# Design review: a minibinder against a DUF5615 protein

The target was a bacterial DUF5615 domain-containing protein.

Target sequence: MLILFDHSTPAPLASFLTGHMVTKAKDRGWDRLTNGDLLAEAERAGFDVLLTADNNMRYQQNLTGRRLALVVLSTPQWPRVRLHVERIAAVVNAVTPGSYVEVDIPF

Starting binder sequence: QGLETRKKRYVRIFRPQLEAIKKELPPQIYESVKRNIERLAKAKSPPEIRFLVRELRLTMAQIREHIRAARAAQ

A model of the two together, with the target as the first chain:
């Protein structure tokens, strides 16, 4: 799938998402968009998944009519995220168009 | 007006480029890019056409780099 990372998503996670292609929002000049505008731009550009650690994205849960899936990590901290990369990859592999998934990463 | 002709030209470039590398791509990446090329083919508004051409150029460049890196790892 074509996956977009926002500014909050730890960049090292990309190497554990085998079989996908990761783009960073900053590399498209989208790093200053509001959450709603980022979702709209990602959908328009033809991304399949927006992967974020910004908890405010949960207010964007209504993806009705969109193909873009939204996956929200509960923390941006790589040392914690690193311990769960296999579970995160499994969630990403299982998403369907317009799905919304929160991934709780415990301490 | 010439934008429809340019759109058709880009579609004629992107489709063969994607098909030539299909076997080197994960199926879900191939299907996603194919869908986006078909979105370009159906696009009618000039801003949408310009946007999709730019995005597909960037995606194809990223794919070429990915394949180059994978070949080098062999």
């Amino acid at each position: 799938m074509l996956i977009l990372f926002d500014h909050s998503t730890p960049a090292p996670l990309a190497s554990f998402l085998t079989g996908h292609m990761v783009t960073k929002a900053k590399d498209r000049g989208w790093d200053r968009l509001t959450n709603g505008d980022l979702l709209a731009e990602a959908e328009r550009a033809g991304f399949d998944v927006l992967l974020t650690a910004d908890n405010n994205m949960r207010y964007q849960q209504n993806l009705t009519g969109r193909r873009l899936a939204l996956v929200v990590l509960s923390t941006p901290q790589w040392p914690r995220v690193r311990l769960h990369v296999e579970r995160i990859a499994a969630v990403v592999n299982a998403v369907t168009p317009g799905s919304y998934v929160e991934v709780d990463i415990p301490f | 007006q010439g934008l429809e002709t340019r759109k058709k030209r880009y579609v004629r470039i992107f489709r063969p480029q994607l098909e030539a590398i299909k076997k080197e791509l994960p199926p879900q990446i191939y299907e996603s890019v194919k869908r986006n090329i078909e979105r370009l083919a159906k696009a009618k508004s000039p801003p949408e056409i310009r946007f999709l051409v730019r995005e597909l150029r960037l995606t194809m460049a990223q794919i070429r780099e990915h394949i180059r890196a994978a070949r080098a790892a062999q």

All structures were predicted, and every outcome came from comparing computed interfaces, not from measurement.

(1) The first design, p.Asn36Glu/p.Leu58Lys, was heavily disfavored by the calculation against the starting binder, which remained the reference. Binder Asn36 in helix 2 had hydrogen-bonded to the backbone of target Gly46, and Leu58 in helix 3 had rested against target Arg28. The variant could not be placed reliably. Glutamate cannot donate a hydrogen bond as asparagine can, and lysine could repel arginine, so either replacement might have been responsible.

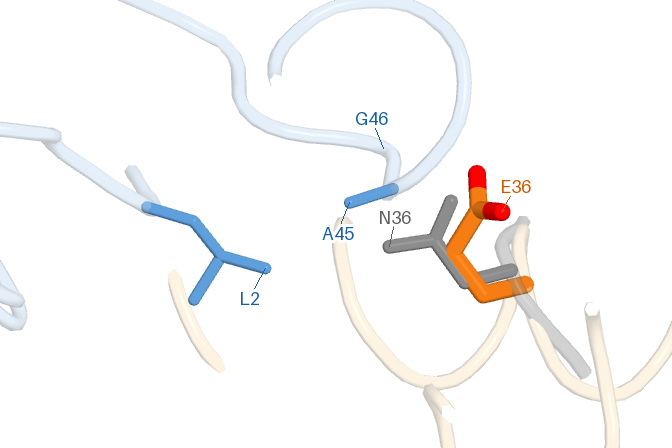
The p.Asn36Glu site, with the old side chain gray, the new one orange, and target Leu2, Ala45 and Gly46 blue. Only one of the repeated predictions is pictured each time, with dashes for its possible hydrogen bonds; some don't hold up in repeat predictions, and the text doesn't count them.

(2) With p.Ile29Leu/p.Glu48Pro/p.Leu52Thr, predicted binding was essentially unchanged, and the reference stood. In helix 2, Leu29 kept contact with target Met21 while trading Gly19 and His20 for Leu2. Binder positions 48 and 52 in helix 3 lost only glancing contacts with target Arg44, which apparently mattered little.

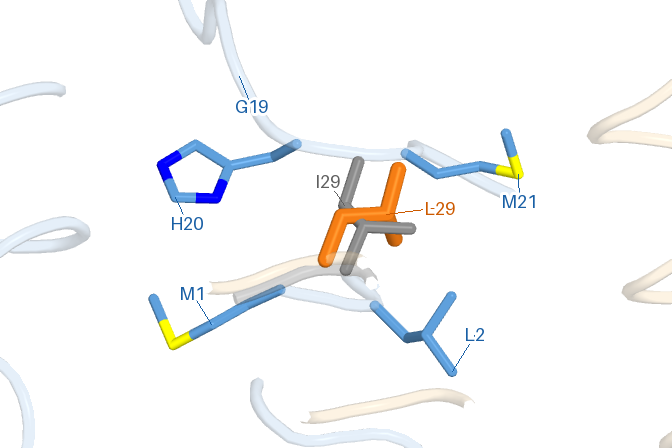
The p.Ile29Leu replacement beside target Leu2, Gly19, His20 and Met21.

(3) The design p.Ile29Val/p.Gln62Glu outperformed the reference in silico and replaced it. The smaller Val29 still met target His20 and Met21, though not Gly19. In helix 3, Glu62 kept the hydrogen bond to target Thr23, gave up contacts with Met21 and the Val22 backbone, and formed a salt bridge with target Arg28. That charge pairing was a plausible source of the gain, although neither replacement was tested alone.

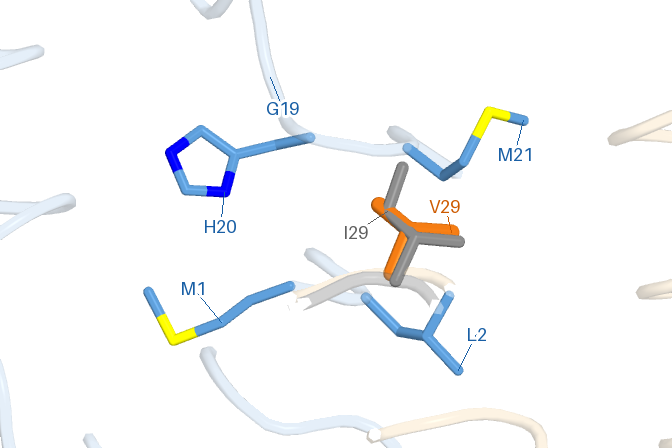
The p.Ile29Val replacement facing target Gly19, His20 and Met21.

(4) The modelled interaction became much weaker with p.Gln28Ala/p.Asn36Gln/p.Leu58Pro. Ala28 in helix 2 lay against target Met1, and the longer Gln36 shifted its backbone hydrogen bond from target Gly46 to Ala45. Pro58 still touched target Arg28, but proline lacks the backbone hydrogen that a helix relies on and may have destabilized helix 3.

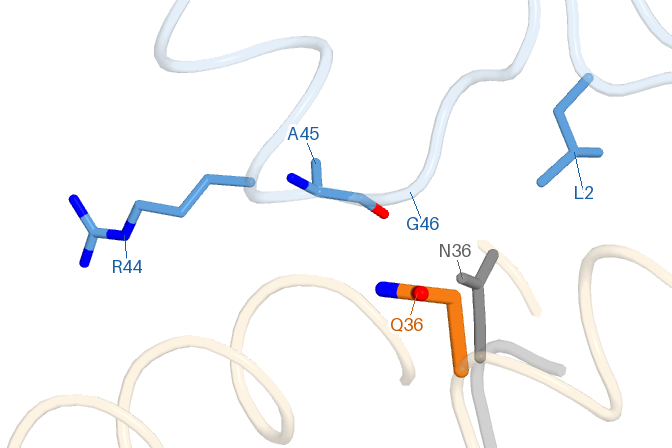
The p.Asn36Gln replacement near target Arg44, Ala45 and Gly46.

(5) Next, p.Val29Arg/p.Glu55Gln was predicted to impair binding severely. No dependable arrangement of the complex emerged. Val29 had fitted against target His20 and Met21, where a long, charged arginine was probably hard to accommodate. Glutamine at position 55 in helix 3 also removed the charge behind a salt bridge to target Arg28.

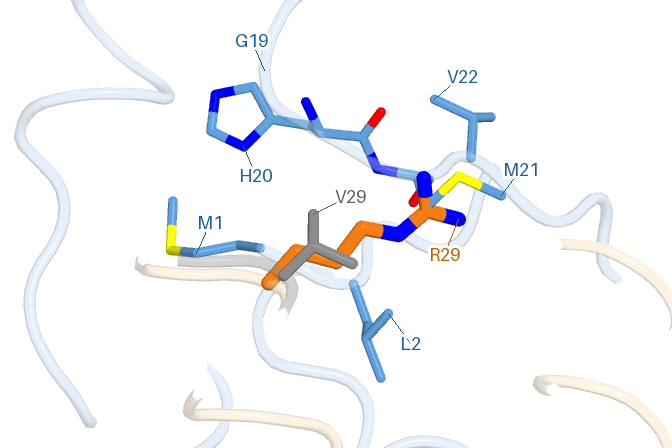
The p.Val29Arg replacement, overlaid on the earlier design's pose, near target Met1, His20 and Met21.

(6) The calculation favored p.Gln28Lys/p.Glu48Lys/p.Ile63Ala, which became the reference. Where Gln28 had only grazed target Met1 and His20, Lys28 lay against Met1 and hydrogen-bonded to the backbone of target Asn93. Ala63 largely withdrew from target Met21, while binder Glu62 gained contact with it, perhaps because trimming the isoleucine made room. Lys48 made no lasting contact. The individual contributions could not be separated.

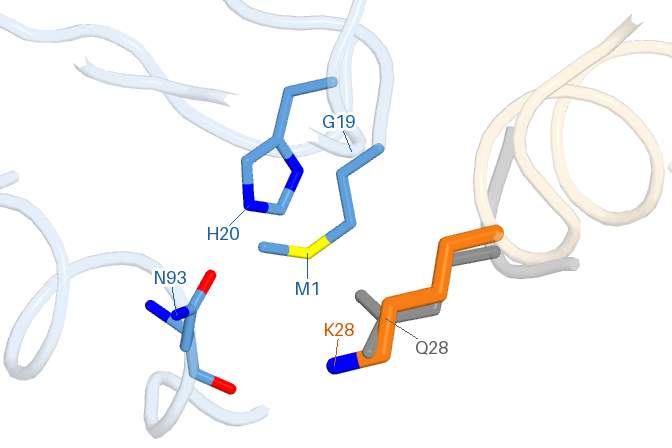
The p.Gln28Lys replacement with target Met1, His20 and Asn93.

(7) The pair p.Lys28Val/p.Phe51Ala underperformed by a wide margin in silico. Val28 lost the hydrogen bond to target Asn93 and only brushed the surface. In helix 3, Phe51 had covered target Arg44 and Ala45, whereas alanine reached only Arg44. Binder Arg39 exchanged its bond to the target Arg44 backbone for a salt bridge with Glu43. That new pairing apparently could not make up for the lost packing and hydrogen bonds.

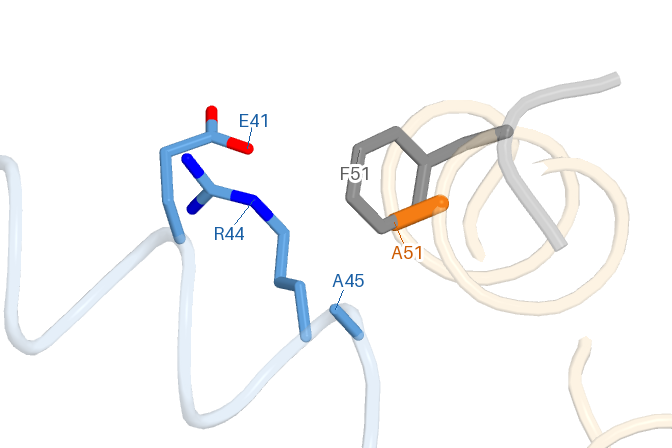
The p.Phe51Ala replacement opposite target Glu41, Arg44 and Ala45.

(8) Predicted binding also weakened sharply with p.Phe51Glu/p.Glu55Gln/p.Glu62Leu. Glu51 had no stable contact, Gln55 moved to the backbone of target Arg44, and Leu62 lay against target Arg28 and Phe47. The salt bridges to target Arg28 and the hydrogen bond to Thr23 disappeared. Binder Val33, Arg39 and Leu58 lost contacts too, suggesting that the whole binder had shifted.

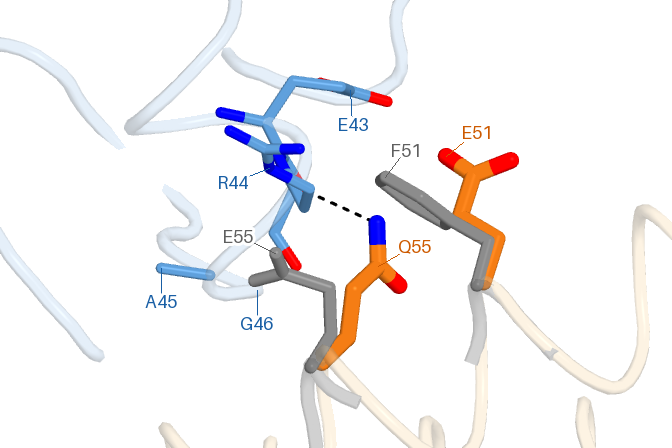
The p.Phe51Glu/p.Glu55Gln replacements near target Arg44, Ala45 and Gly46, with the old binder overlaid on the new pose.

(9) The design p.Val29Ser/p.Phe51Ile was predicted to weaken binding. Ser29 hydrogen-bonded to the backbones of target Met1 and Met21 but no longer packed against Met1 or His20. Ile51, like alanine before it, reached target Arg44 and missed Ala45. New hydrogen bonds must displace bonds to water, so they may have offered little in return for the lost nonpolar contact.

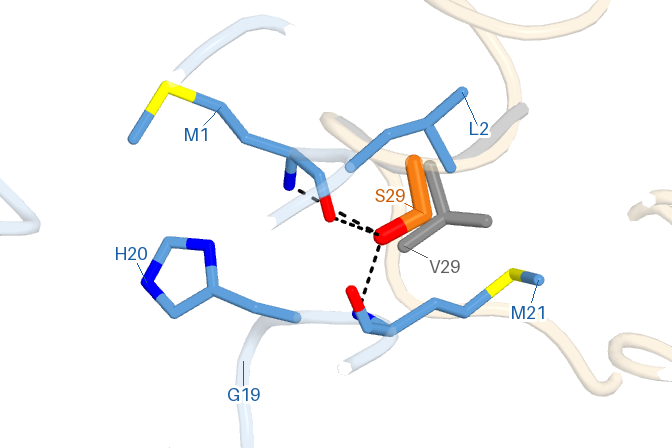
The p.Val29Ser replacement among target Met1, His20 and Met21.

(10) With p.Arg6Ile/p.Val33Ile/p.His66Phe, the modelled interaction stayed about level, and the reference was kept. Position 6 in helix 1 had no regular target partner, and Ile33 in helix 2 met target Leu2 as valine had. Phe66 in helix 3 settled against target Met21, which histidine had only skimmed, while binder Lys28 lost its bond to target Asn93. These changes may have been minor or may have cancelled.

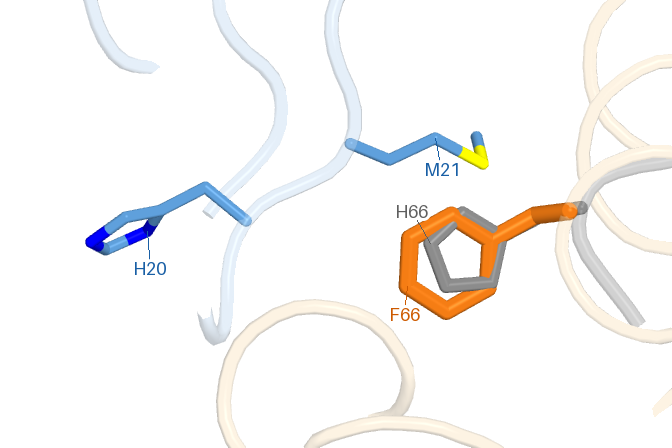
The p.His66Phe replacement next to target His20 and Met21.

(11) The calculation strongly disfavored p.Lys28Leu/p.Ala63Pro. Leu28 retained contact with target Met1, but its side chain could not hydrogen-bond to Asn93. Pro63 lost the faint contact with target Met21, and neighboring binder Glu62 stopped packing against target Thr23. Distortion of helix 3 by proline was a reasonable, though unisolated, explanation.

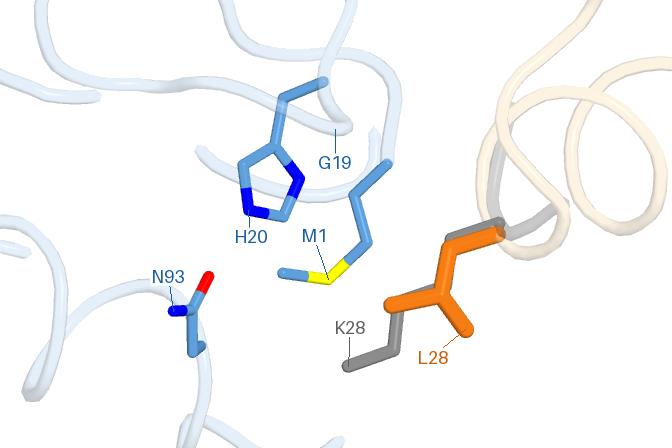
The p.Lys28Leu replacement near target Met1 and Asn93.

(12) The design p.Gly2Ser/p.Glu55Met/p.His66Phe was predicted to strengthen binding and became the reference. Met55 gave up the salt bridge to target Arg28 but stayed against Trp30 and Ala45, a patch plausibly suited to a nonpolar side chain. Binder Thr59 gained a hydrogen bond to target Arg28, Phe51 reached target Glu41, and Phe66 met target Met21. Binder Lys28 lost its bond to target Asn93, and Ser2 in helix 1 made no persistent contact. Since Phe66 had earlier appeared in a neutral design, Met55 was the likelier contributor, though this was unproven.

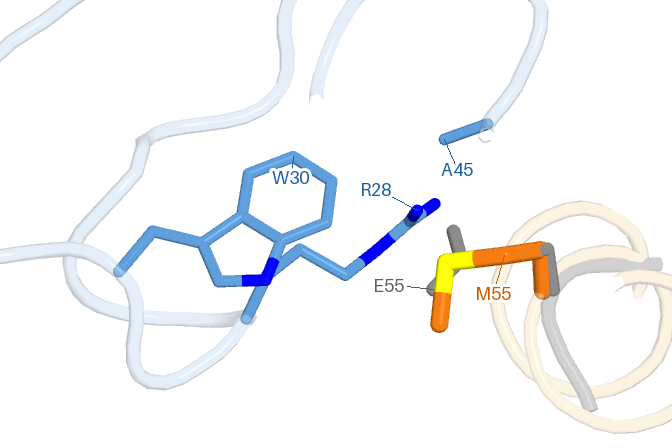
The p.Glu55Met replacement with target Arg28, Trp30 and Ala45.

(13) The combination p.Asn36Glu/p.Glu62Gln/p.Phe66Leu greatly underperformed in silico. Its position on the target was uncertain, so new contacts could not be read. It altered the binder's partner for the target Gly46 backbone, neutralized the charge paired with target Arg28, and shrank the group against target Met21. The return of Glu36 from the first design cast suspicion on that replacement without isolating it.

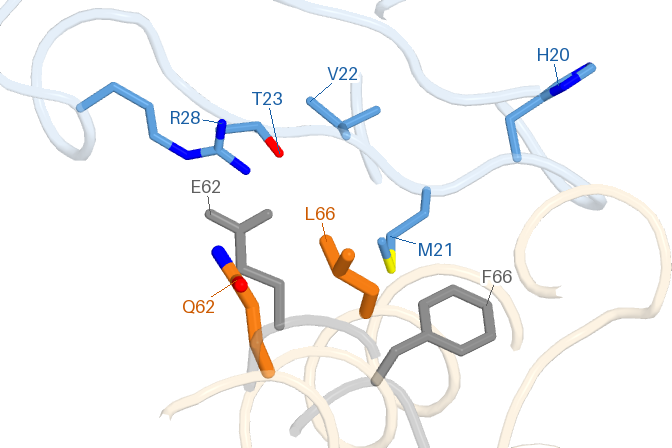
The p.Glu62Gln/p.Phe66Leu replacements, overlaid on the earlier design's pose, with target Met21, Thr23 and Arg28.

(14) With p.Lys28Ser/p.Arg39Phe/p.Phe66Leu, the modelled interaction was far weaker. Again no trustworthy complex was obtained. In the reference, Lys28 and Phe66 had touched target Met1 and Met21 respectively, and Arg39 in helix 2 had hydrogen-bonded to the target Arg44 backbone. A phenylalanine side chain could not supply that bond, although reduced packing at the other positions might also have mattered.

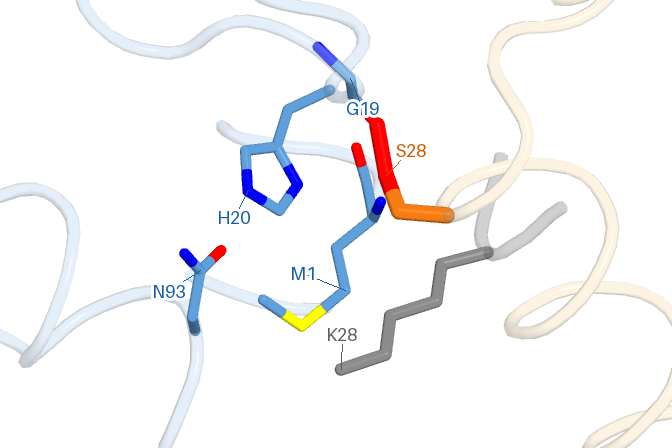
The p.Lys28Ser replacement beside target Met1, His20 and Asn93.

(15) The calculation was roughly indifferent to p.Arg9Lys/p.Met55Gln/p.Phe66Met, which was not carried forward. Gln55 stayed against target Trp30 and Ala45 and hydrogen-bonded to Arg28. Met66 preserved contact with target Met21, and position 9 in helix 1 remained outside the interface. This tolerance of Gln55 suggested that the losses in designs 5 and 8 owed more to their other replacements, though the background differed.

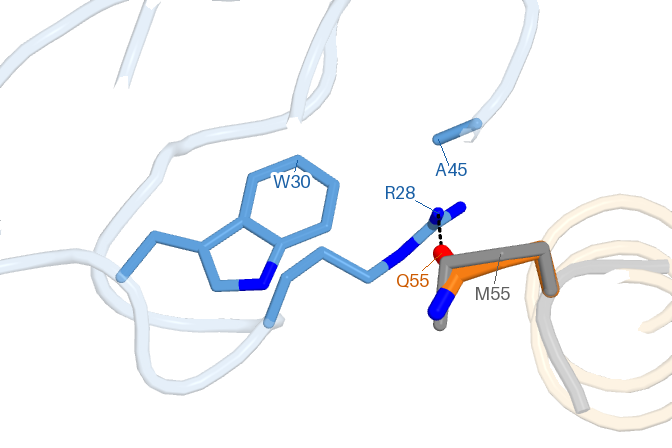
The p.Met55Gln replacement facing target Arg28, Trp30 and Ala45.

(16) The design p.Phe51Asp/p.Leu58Ile/p.Glu62Asp was predicted to impair binding greatly. Asp51 formed a salt bridge with target Arg44 in place of the ring's packing across Glu41, Arg44 and Ala45. Ile58 still touched target Arg28, and Asp62 still paired with it, but the shorter acid no longer reached target Thr23. Binder Thr59 and Ala63 also lost contacts, while Lys28 regained its bond to target Asn93. Charge pairing seemed a poor substitute for shape and reach.

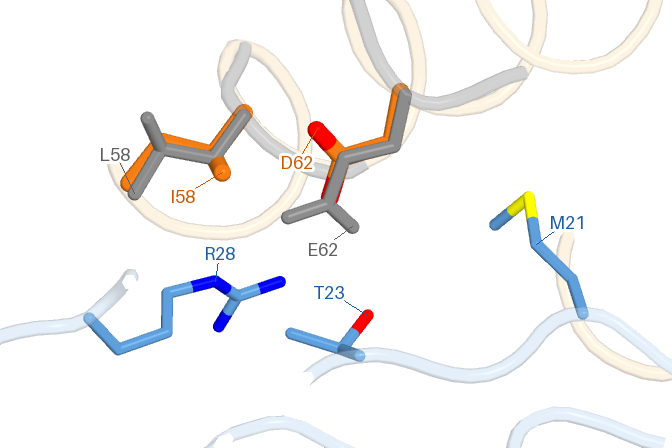
The p.Leu58Ile/p.Glu62Asp replacements near target Met21, Thr23 and Arg28.

(17) The pair p.Arg6Ile/p.Ile49Ala left predicted binding about the same, and the reference was retained. Neither position 6 in helix 1 nor position 49 in helix 3 engaged the target consistently before or after, which fitted the lack of effect.

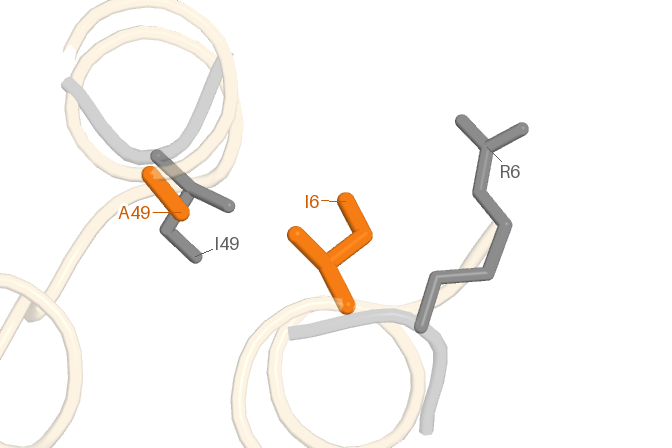
The p.Arg6Ile/p.Ile49Ala replacements, with no target residue near enough to be drawn.

Design 12 was the best overall. It carried p.Gly2Ser/p.Gln28Lys/p.Ile29Val/p.Glu48Lys/p.Glu55Met/p.Gln62Glu/p.Ile63Ala/p.His66Phe, far outperformed the starting binder in silico, and had a confidently predicted interface.

Final binder sequence: QSLETRKKRYVRIFRPQLEAIKKELPPKVYESVKRNIERLAKAKSPPKIRFLVRMLRLTMAEAREFIRAARAAQ

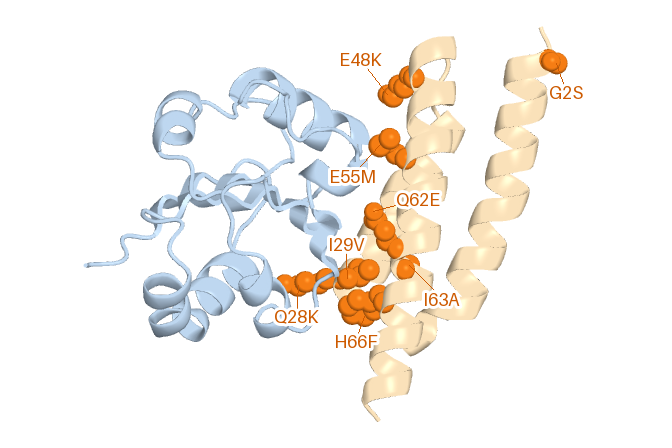
The whole final complex, with the target pale blue, the binder pale orange, and side chains that differ from the start as orange spheres.

The predictions favored an interface carried by binder helices 2 and 3, although replacements always came in groups, so each positional preference remained an inference. On helix 2, they favored a compact nonpolar residue at 29 against target His20 and Met21, lysine at 28 against target Met1, and valine or isoleucine at 33 against target Leu2. Asn36 and Arg39 supplied hydrogen bonds to the target backbone at Gly46 and Arg44, whereas the bond to target Asn93 appeared dispensable. Binder Ser32 and Arg35 engaged target Asp48, and Pro26 in the preceding loop touched target Gly19, but these were never varied.

On helix 3, the calculations favored phenylalanine at 51 across target Glu41, Arg44 and Ala45, and glutamate at 62, which had both the reach for target Thr23 and the charge for Arg28. Binder Leu58 and Thr59 also met that arginine. Methionine or glutamine suited position 55 over target Trp30 and Ala45, while alanine at 63 and phenylalanine or methionine at 66 suited target Met21.

The predictions argued against proline at binder positions 58 or 63, arginine or serine at 29, and replacing Asn36, Arg39, Phe51, Leu58 or Glu62 with any of the residues tried. Every design that replaced Lys28 or introduced Leu66 was also disfavored. Overall, they favored preserving packing and existing polar anchors over trading them for a new salt bridge.